How does a small protein hold on to a surface that is mostly oily, yet bordered by charges? That was the problem at this site on an archaeal transcriptional regulator of the ArsR family, where helices rich in leucine and phenylalanine lay beside acidic and basic side chains.

The target sequence: MNGGGENLFKAISSDTRLSILESLSEGDKHISGLAREIGISVPVAAKHVKVLEKAKLIERKKFGNTHMIGIKLNNVYSFLDRFAENRKLEVEEGTSLLEALKSVAAVEVKKMGDRIKVVSTDGEEGFYIYEVDGKLSDKTVDEYEFYEDAIVEWKKLIPVTKKRLFVNIKR

The starting binder, 78 residues long: MKKRFTLKEAFKYLRDYFKDKDKDISPEDVGAMRLMVLATLLATRIGLTMTAEIGGYTLEVTVVDSNTVDIEIKRKKQ

Predicted starting complex, target first:
């Protein structure tokens, strides 16, 4: 049986299902509220929700006899990986990741003592990490060197506020 | 070239932009663009720009605020 890729493209080819996702971007909703907001019957909404759930774009949360429907954010963010720019490079053995990045992007770096940190690619400032063959590295971009074929994923981090502290000084 | 939309407006814009019979893009690819806009906005970082090549087009999405994006669409050159 064929898996999630075919389910995903089927799920996002429907105006109604994308309207459901847009509604859920505001927060979790009960199916009756969802159906009312987008102007369809509950049975029709349930069918669309089942297609989205099979594609792993949404999940159901049960509270007693009530079901809430919400977006699976991790899977939606993982969808963005499908649109990353793919570039093929040929490099000499010992080429650093920094050299490879500079051949395909405008890279800005900042020295932090004797180490280098990338602070912008193609004019987009941010916090960046990379993975080689699906694994994080503890080497900086100038320390990582290629000695065999590899797949590198260059990723921008999106910071999220976890705590906001209102600190007051005792006087 | 860049046009500013709320999420609802962006979904409608992308659907309507590609209804022209001279634009050869599949409904799945238009759906992928709309999902990309949603995913980019849900990252909720003002100034985040995502660029993708979908169905022979380059789509650029920039977050303006919690419910607003700038969109630019270009035909990919051969």
């Amino acid at each position: 049986m064929n898996g999630g890729g075919e389910n995903l493209f089927k799920a996002i080819s429907s105006d109604t299902r994308l309207s459901i996702l847009e509604s859920l971007s505001e927060g979790d909703k009960h199916i009756s509220g969802l159906a009312r907001e987008i102007g369809i019957s509950v049975p029709v909404a349930a069918k669309h929700v089942k297609v989205l759930e099979k594609a792993k774009l949404i999940e159901r949360k049960k509270f007693g006899n009530t079901h809430m429907i919400g977006i699976k954010l991790n899977n939606v963010y993982s969808f963005l990986d499908r649109f990353a720019e793919n570039r093929k490079l040929e490099v000499e053995e010992g080429t650093s990741l920094l050299e490879a990045l500079k051949s395909v992007a405008a890279v800005e770096v900042k020295k932090m003592g004797d180490r280098i940190k990338v602070v912008s690619t193609d004019g987009e400032e941010g916090f960046y990490i990379y993975e080689v063959d699906g694994k994080l590295s503890d080497k900086t971009v100038d320390e990582y060197e290629f000695y065999e074929d590899a797949i590198v994923e260059w990723k921008k981090l999106i910071p999220v506020t976890k705590k906001r502290l209102f600190v007051n000084i005792k006087r | 070239m860049k046009k500013r939309f709320t999420l609802k407006e962006a979904f409608k814009y992308l659907r309507d932009y590609f209804k022209d019979k001279d634009k050869d893009i599949s409904p799945e690819d238009v759906g992928a663009m709309r999902l990309m806009v949603l995913a980019t906005l849900l990252a909720t970082r003002i100034g985040l720009t995502m660029t993708a090549e979908i169905g022979g087009y380059t789509l650029e999405v920039t977050v303006v605020d919690s419910n607003t994006v700038d969109i630019e669409i270009k035909r990919k050159k051969q």

Every structure and outcome here was computed, and none was confirmed by experiment. Each design was compared with the best one so far, the parent. The swapped residues always belonged to the binder, and the partners I name for them belonged to the target.

The first design combined Leu7 to Ser, Arg15 to Tyr and Leu35 to Tyr. In the binder's first helix, Leu7 had rested against Glu22 and Arg15 had grazed Asp15; in its second, Leu35 had met Phe79. Predicted affinity decreased sharply, and no reliable binding arrangement emerged. A hydroxyl among oily residues may have been costly, but any of these swaps could have been responsible.

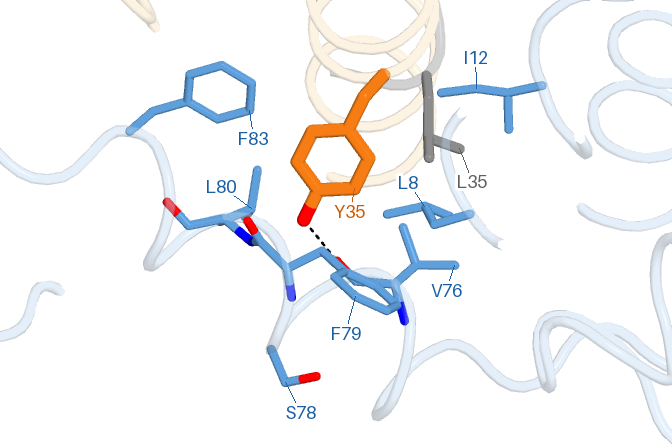
Leu35 to Tyr near the target's Leu8, Ile12 and Phe79, with the old side chain gray, the new one orange and target residues blue. The close-ups each come from a single predicted structure, whose polar contacts are dashed; only those that persist from model to model count as bonds in the text.

Next came Gly31 to Leu and Met36 to Phe in the second helix, with Arg45 to Lys in the following loop. The old residues had only brushed the target: Gly31 at Ile12 and Leu18, Met36 at Phe79 and Leu80, Arg45 at Ile158 and Pro159. Predicted affinity increased, and this became the parent. Leu31 reached Phe9, Phe36 settled against Leu80 and Phe83, and Lys45 stayed peripheral. The binder shifted, giving up the salt bridge from its Arg34 to Asp15. Added nonpolar contact plausibly helped, though no swap could take sole credit.

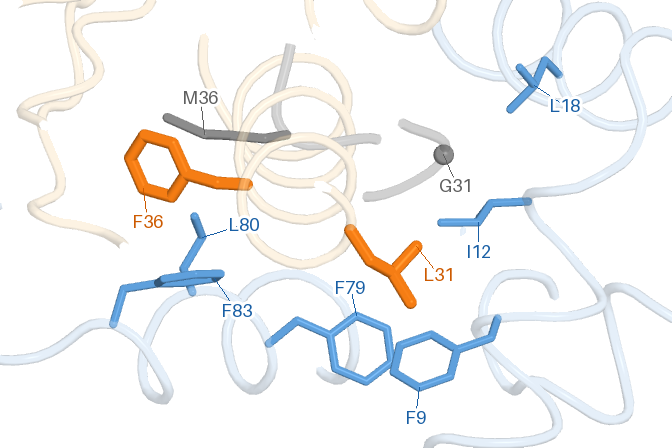
Met36 to Phe and Gly31 to Leu, with the target's Phe9, Leu80 and Phe83.

Ala32, in the second helix, was now just skimming Phe83. With Ala32 to Asp alone, predicted affinity increased again, and the swap was kept. The aspartate lay against Phe83 and formed a salt bridge with Arg82, so pairing charges beside the oily patch probably explained the gain.

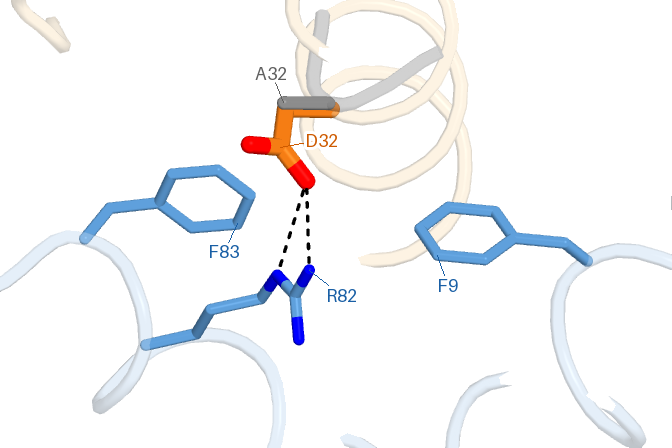
Ala32 to Asp beside the target's Arg82 and Phe83.

The following design carried Leu7 to Ile, Leu42 to Val and Ile54 to Leu. Leu7 had contacted Leu18 and Glu22, Leu42 in the second helix had met Ile71 and Val76, and Ile54, on a strand, had touched Phe83. Modest as the swaps looked, predicted affinity decreased steeply, leaving no trustworthy complex. Isoleucine and valine branch close to the backbone and may have suited these helical positions poorly.

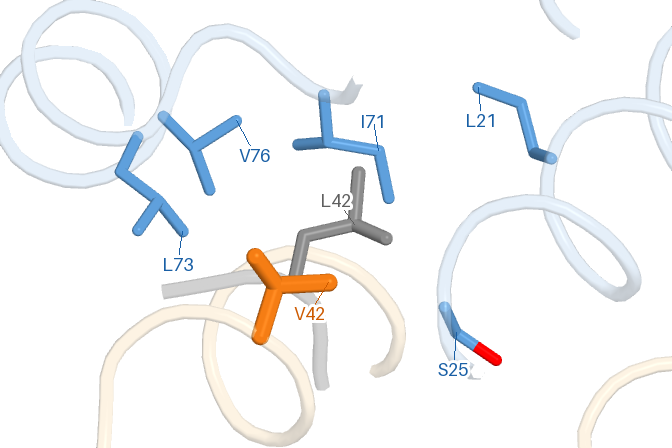
Leu42 to Val near the target's Leu21, Ile71 and Val76.

Then Asp32 to Ala was joined by two loop swaps, Lys45 to Pro and Ser66 to Lys. Asp32 had paired with Arg82, Lys45 had leaned on Pro159, and the backbone of Ser66 had hydrogen-bonded to Ser25. Predicted affinity decreased. Lys66 reached Glu26, but Pro45 had no lasting contact and the salt bridge was gone, a likely contributor given its earlier benefit.

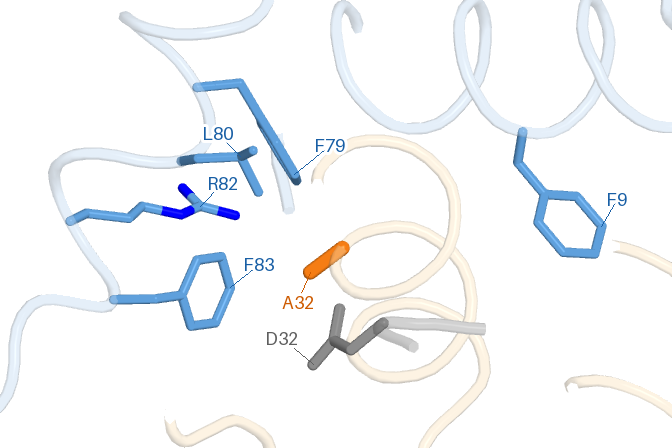
Asp32 to Ala, with the target's Arg82 and Phe83.

Another design brought together Leu7 to Ile, Leu35 to Phe and Thr44 to Tyr. Leu7 had lain along Leu18 and Glu22, Leu35 against Leu8, Arg82 and Phe83, and the loop residue Thr44 against Ile158. The result was a large decrease in predicted affinity. Phe35 touched a broad patch including Ile12, Leu57 and Phe79, but Ile7 lost Leu18, Tyr44 lost Ile158, and the binder's Lys8 lost its hydrogen bond to Ser19. The ring may have gained its contacts by displacing the first helix.

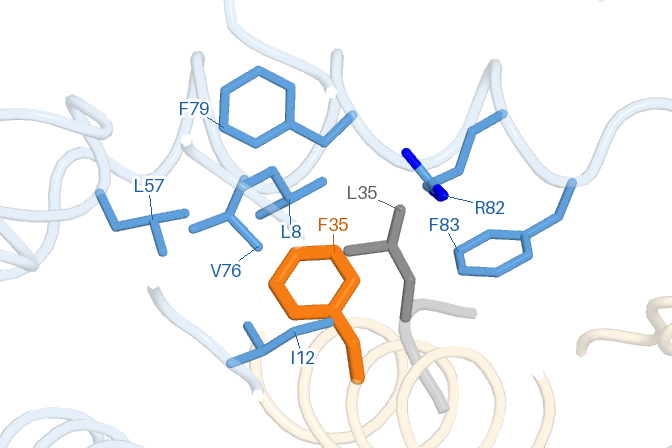
Leu35 to Phe among the target's Leu8, Ile12, Leu57 and Phe79.

Asp32 to Ala returned, now with Phe36 to Leu and Met50 to Leu. Asp32 had bridged to Arg82, Phe36 had covered Leu80 and Phe83, and Met50, on a strand, had met Lys156. Predicted affinity decreased greatly. Although Leu50 added Ile158, the salt bridge vanished and Leu36 only grazed Leu80. Weakening the hold on both sides of Phe83 was a plausible cause.

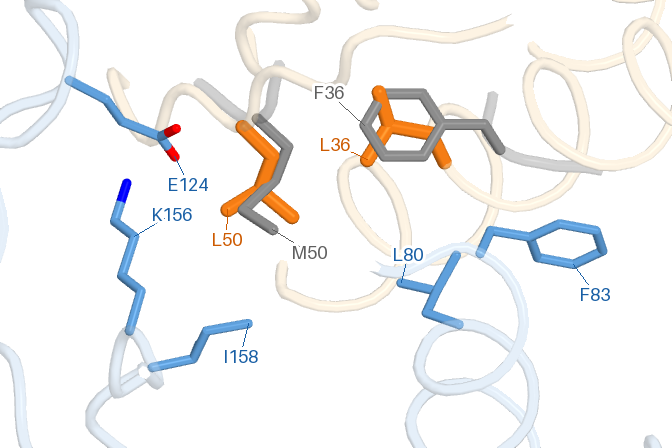
Met50 to Leu and Phe36 to Leu, with the target's Leu80, Phe83, Lys156 and Ile158.

What about Leu48 to Phe by itself? This strand residue had made glancing contact with Ile158 and Pro159. Predicted affinity was essentially unchanged, and the parent stayed. The ring spread across Lys156, Leu157 and Ile158, suggesting that extra contact at this edge was worth little.

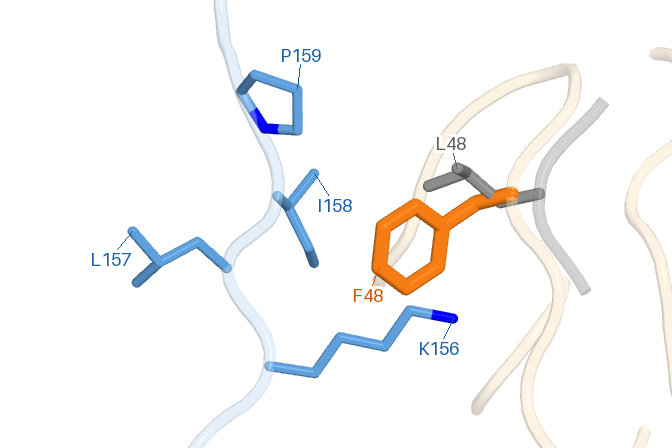
Leu48 to Phe alongside the target's Lys156, Leu157 and Ile158.

Ser66 to Lys was also tried alone, at the loop position whose backbone bonded to Ser25. Predicted affinity held steady. The lysine merely brushed Ser25 and Glu26, so a nearby opposite charge apparently offered no net advantage.

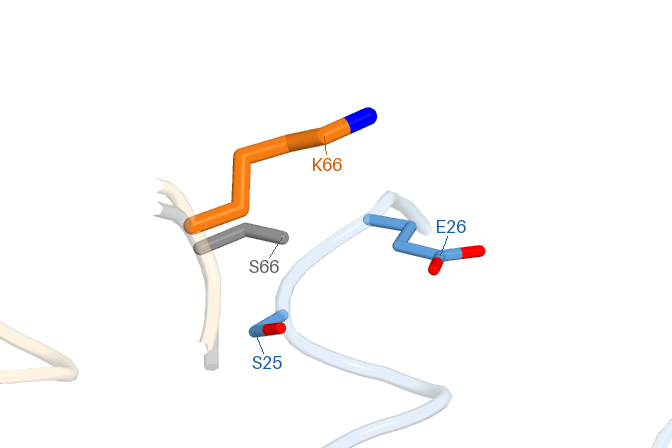
Ser66 to Lys near the target's Ser25 and Glu26.

The same swap then accompanied Leu31 to Ala and Phe36 to Ala. Leu31 had touched Phe9, and Phe36 had spanned Leu80 and Phe83. This time predicted affinity decreased. Lys66 kept the backbone bond to Ser25 and Ala31 still met Phe9, whereas Ala36 retained only Phe83. That made the missing ring the likeliest cause.

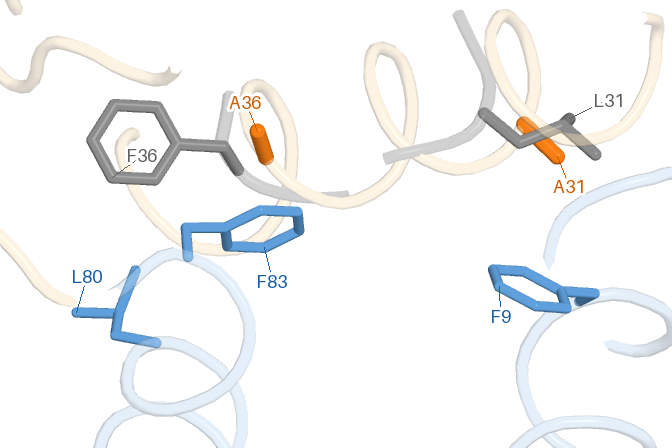
Phe36 to Ala and Leu31 to Ala, with the target's Phe9, Leu80 and Phe83.

Along the second helix came Leu31 to Glu, Leu35 to Val and Leu42 to Ala. These leucines had rested, respectively, on Phe9, on Leu8, Arg82 and Phe83, and on Ile71 and Val76. Predicted affinity decreased drastically, and the binder could not be placed with confidence. Shortening two side chains and charging another presumably spoiled its nonpolar face.

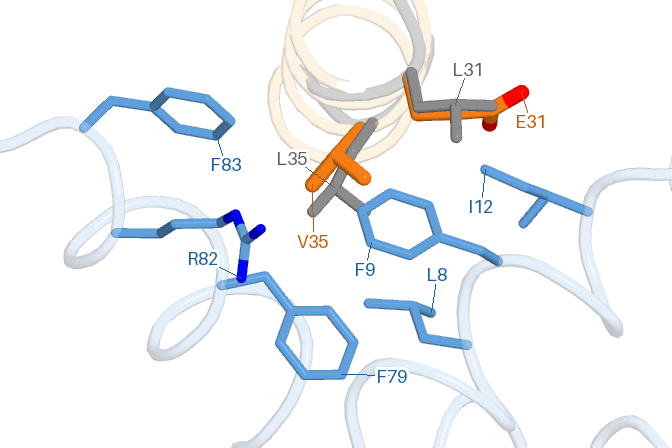
Leu35 to Val and Leu31 to Glu, overlaid on the parent's pose near the target's Leu8, Phe9 and Phe83.

Met50 to Pro was a lone swap at the strand position touching Lys156. It decreased predicted affinity. Proline made no persistent contact, and the neighboring Thr49 lost its backbone hydrogen bond to Lys156. Lacking an amide hydrogen and restricting the backbone, proline probably distorted the strand.

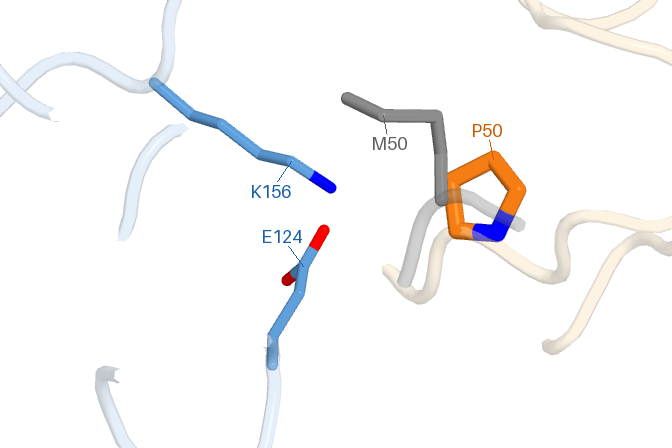
Met50 to Pro near the target's Glu124 and Lys156.

Then came Ala39 to Met in the second helix, with Thr44 to Gly and Ile46 to Val in the loop. Ala39 had touched Leu80, Thr44 had touched Ile158, and Ile46 had no regular partner. Predicted affinity increased, and all three swaps passed into a new parent. Met39 extended among Leu57, Val76, Phe79 and Leu80, while neither loop residue held the target. The flexible methionine probably filled space that alanine had left empty, although it was never tested alone.

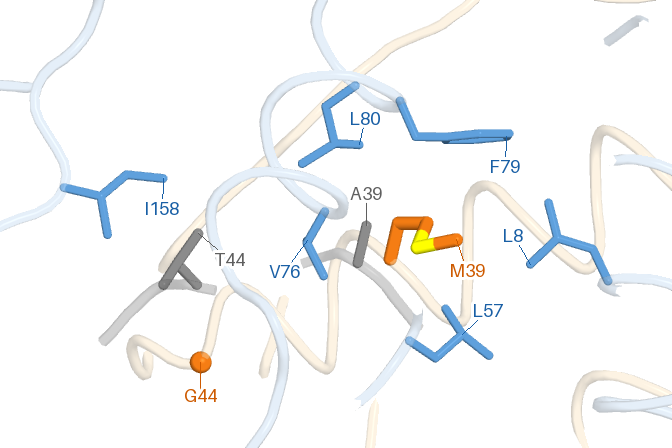
Ala39 to Met and Thr44 to Gly, with the target's Leu57, Val76, Phe79, Leu80 and Ile158.

On that parent came Leu7 to Lys, Leu31 to Phe and Leu42 to Val. Leu7 had met Leu18 and Glu22, Leu31 had met Phe9, and Leu42 had spanned Leu21, Ile71 and Val76. There was a marked decrease in predicted affinity. Lys7 only skimmed Glu22, Phe31 found no stable partner, and Val42 kept just Val76. As with the earlier shortenings at position 42, reach may have been lacking.

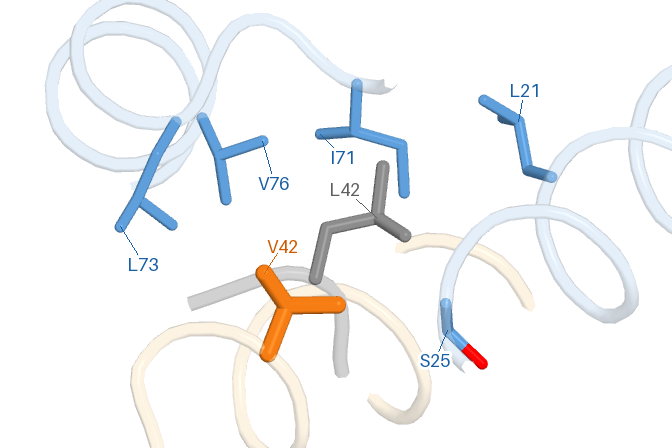
Leu42 to Val, with the target's Leu21, Ile71 and Val76.

Leu31 to Gly was combined with two strand swaps, Leu48 to Ile and Leu59 to Ile. Leu31 had contacted Phe9, Leu48 had contacted Ile158, and Leu59 had no steady partner. Predicted affinity hardly moved, so the parent remained. Gly31 and Ile48 made only faint contacts and Ile59 none that lasted, but Leu35 picked up Phe9, perhaps compensating.

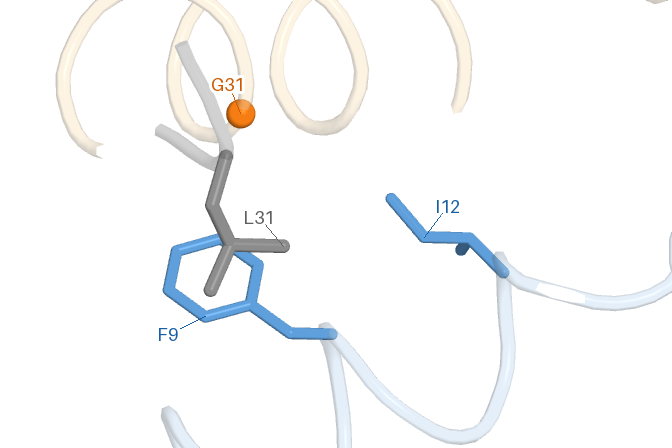
Leu31 to Gly beside the target's Phe9 and Ile12.

Leu31 to Gly also appeared with Pro27 to Glu and Met50 to Phe. Leu31 had again rested on Phe9 and Met50 on Leu80, while Pro27, in the second helix, had no consistent contact. Predicted affinity stayed about level. Glu27 found no partner, Phe50 kept Leu80, and Leu35 once more covered Phe9. Leucine at 31 seemed dispensable in this setting.

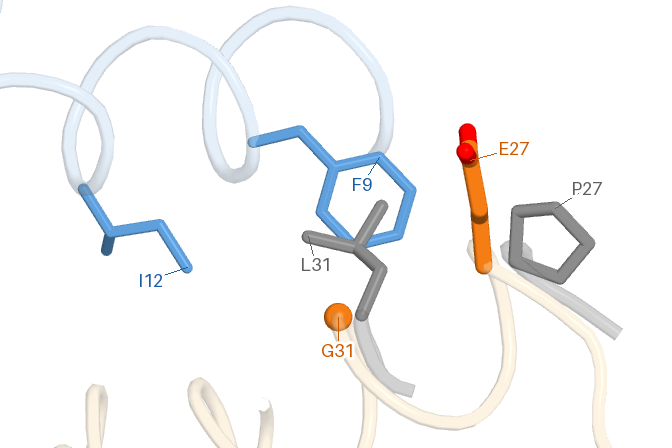
Leu31 to Gly and Pro27 to Glu near the target's Phe9 and Ile12.

The best design overall was therefore the parent that introduced Met39. It carried Leu31, Asp32, Phe36, Met39, Gly44, Lys45 and Val46, with a confidently modelled interface and a predicted affinity far above that of the start.

Its sequence: MKKRFTLKEAFKYLRDYFKDKDKDISPEDVLDMRLFVLMTLLAGKVGLTMTAEIGGYTLEVTVVDSNTVDIEIKRKKQ

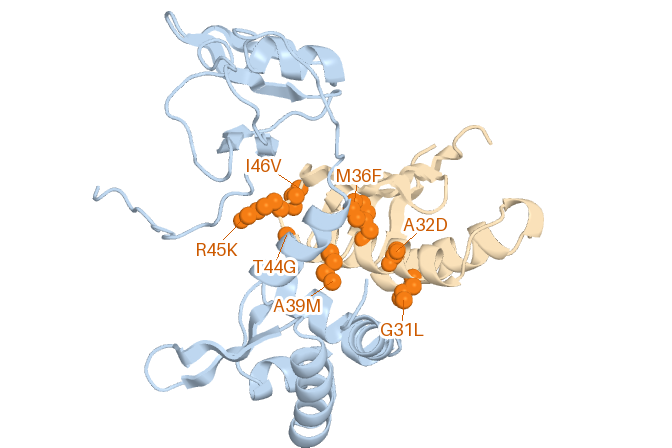
The whole final complex, with the target pale blue, the binder pale orange and side chains that differ from the start as orange spheres.

So what did this target want? The predictions favored a nonpolar face on the binder's second helix: leucine at 35 against Leu8, Ile12 and Phe79, an aromatic ring at 36 over Leu80 and Phe83, a long flexible chain at 39 reaching Leu57 and Val76, and leucine at 42 against Leu21 and Ile71. On the first helix, Leu7, Lys8 and Phe11 covered the area around Leu18. Aspartate at 32 gave the one gain traceable to a single swap, though its bridge to Arg82 was not among the final model's main contacts.

Positions 48 and 66 tolerated the changes tried, as did 31 for glycine and 50 for phenylalanine. The predictions argued against proline at 50, shrinking Phe36, removing Asp32, and replacing the leucines at 7, 35 or 42, although those leucines were only ever changed alongside other residues. Above all, they favored side chains that fitted the oily surface, since more bulk alone did not ensure a gain.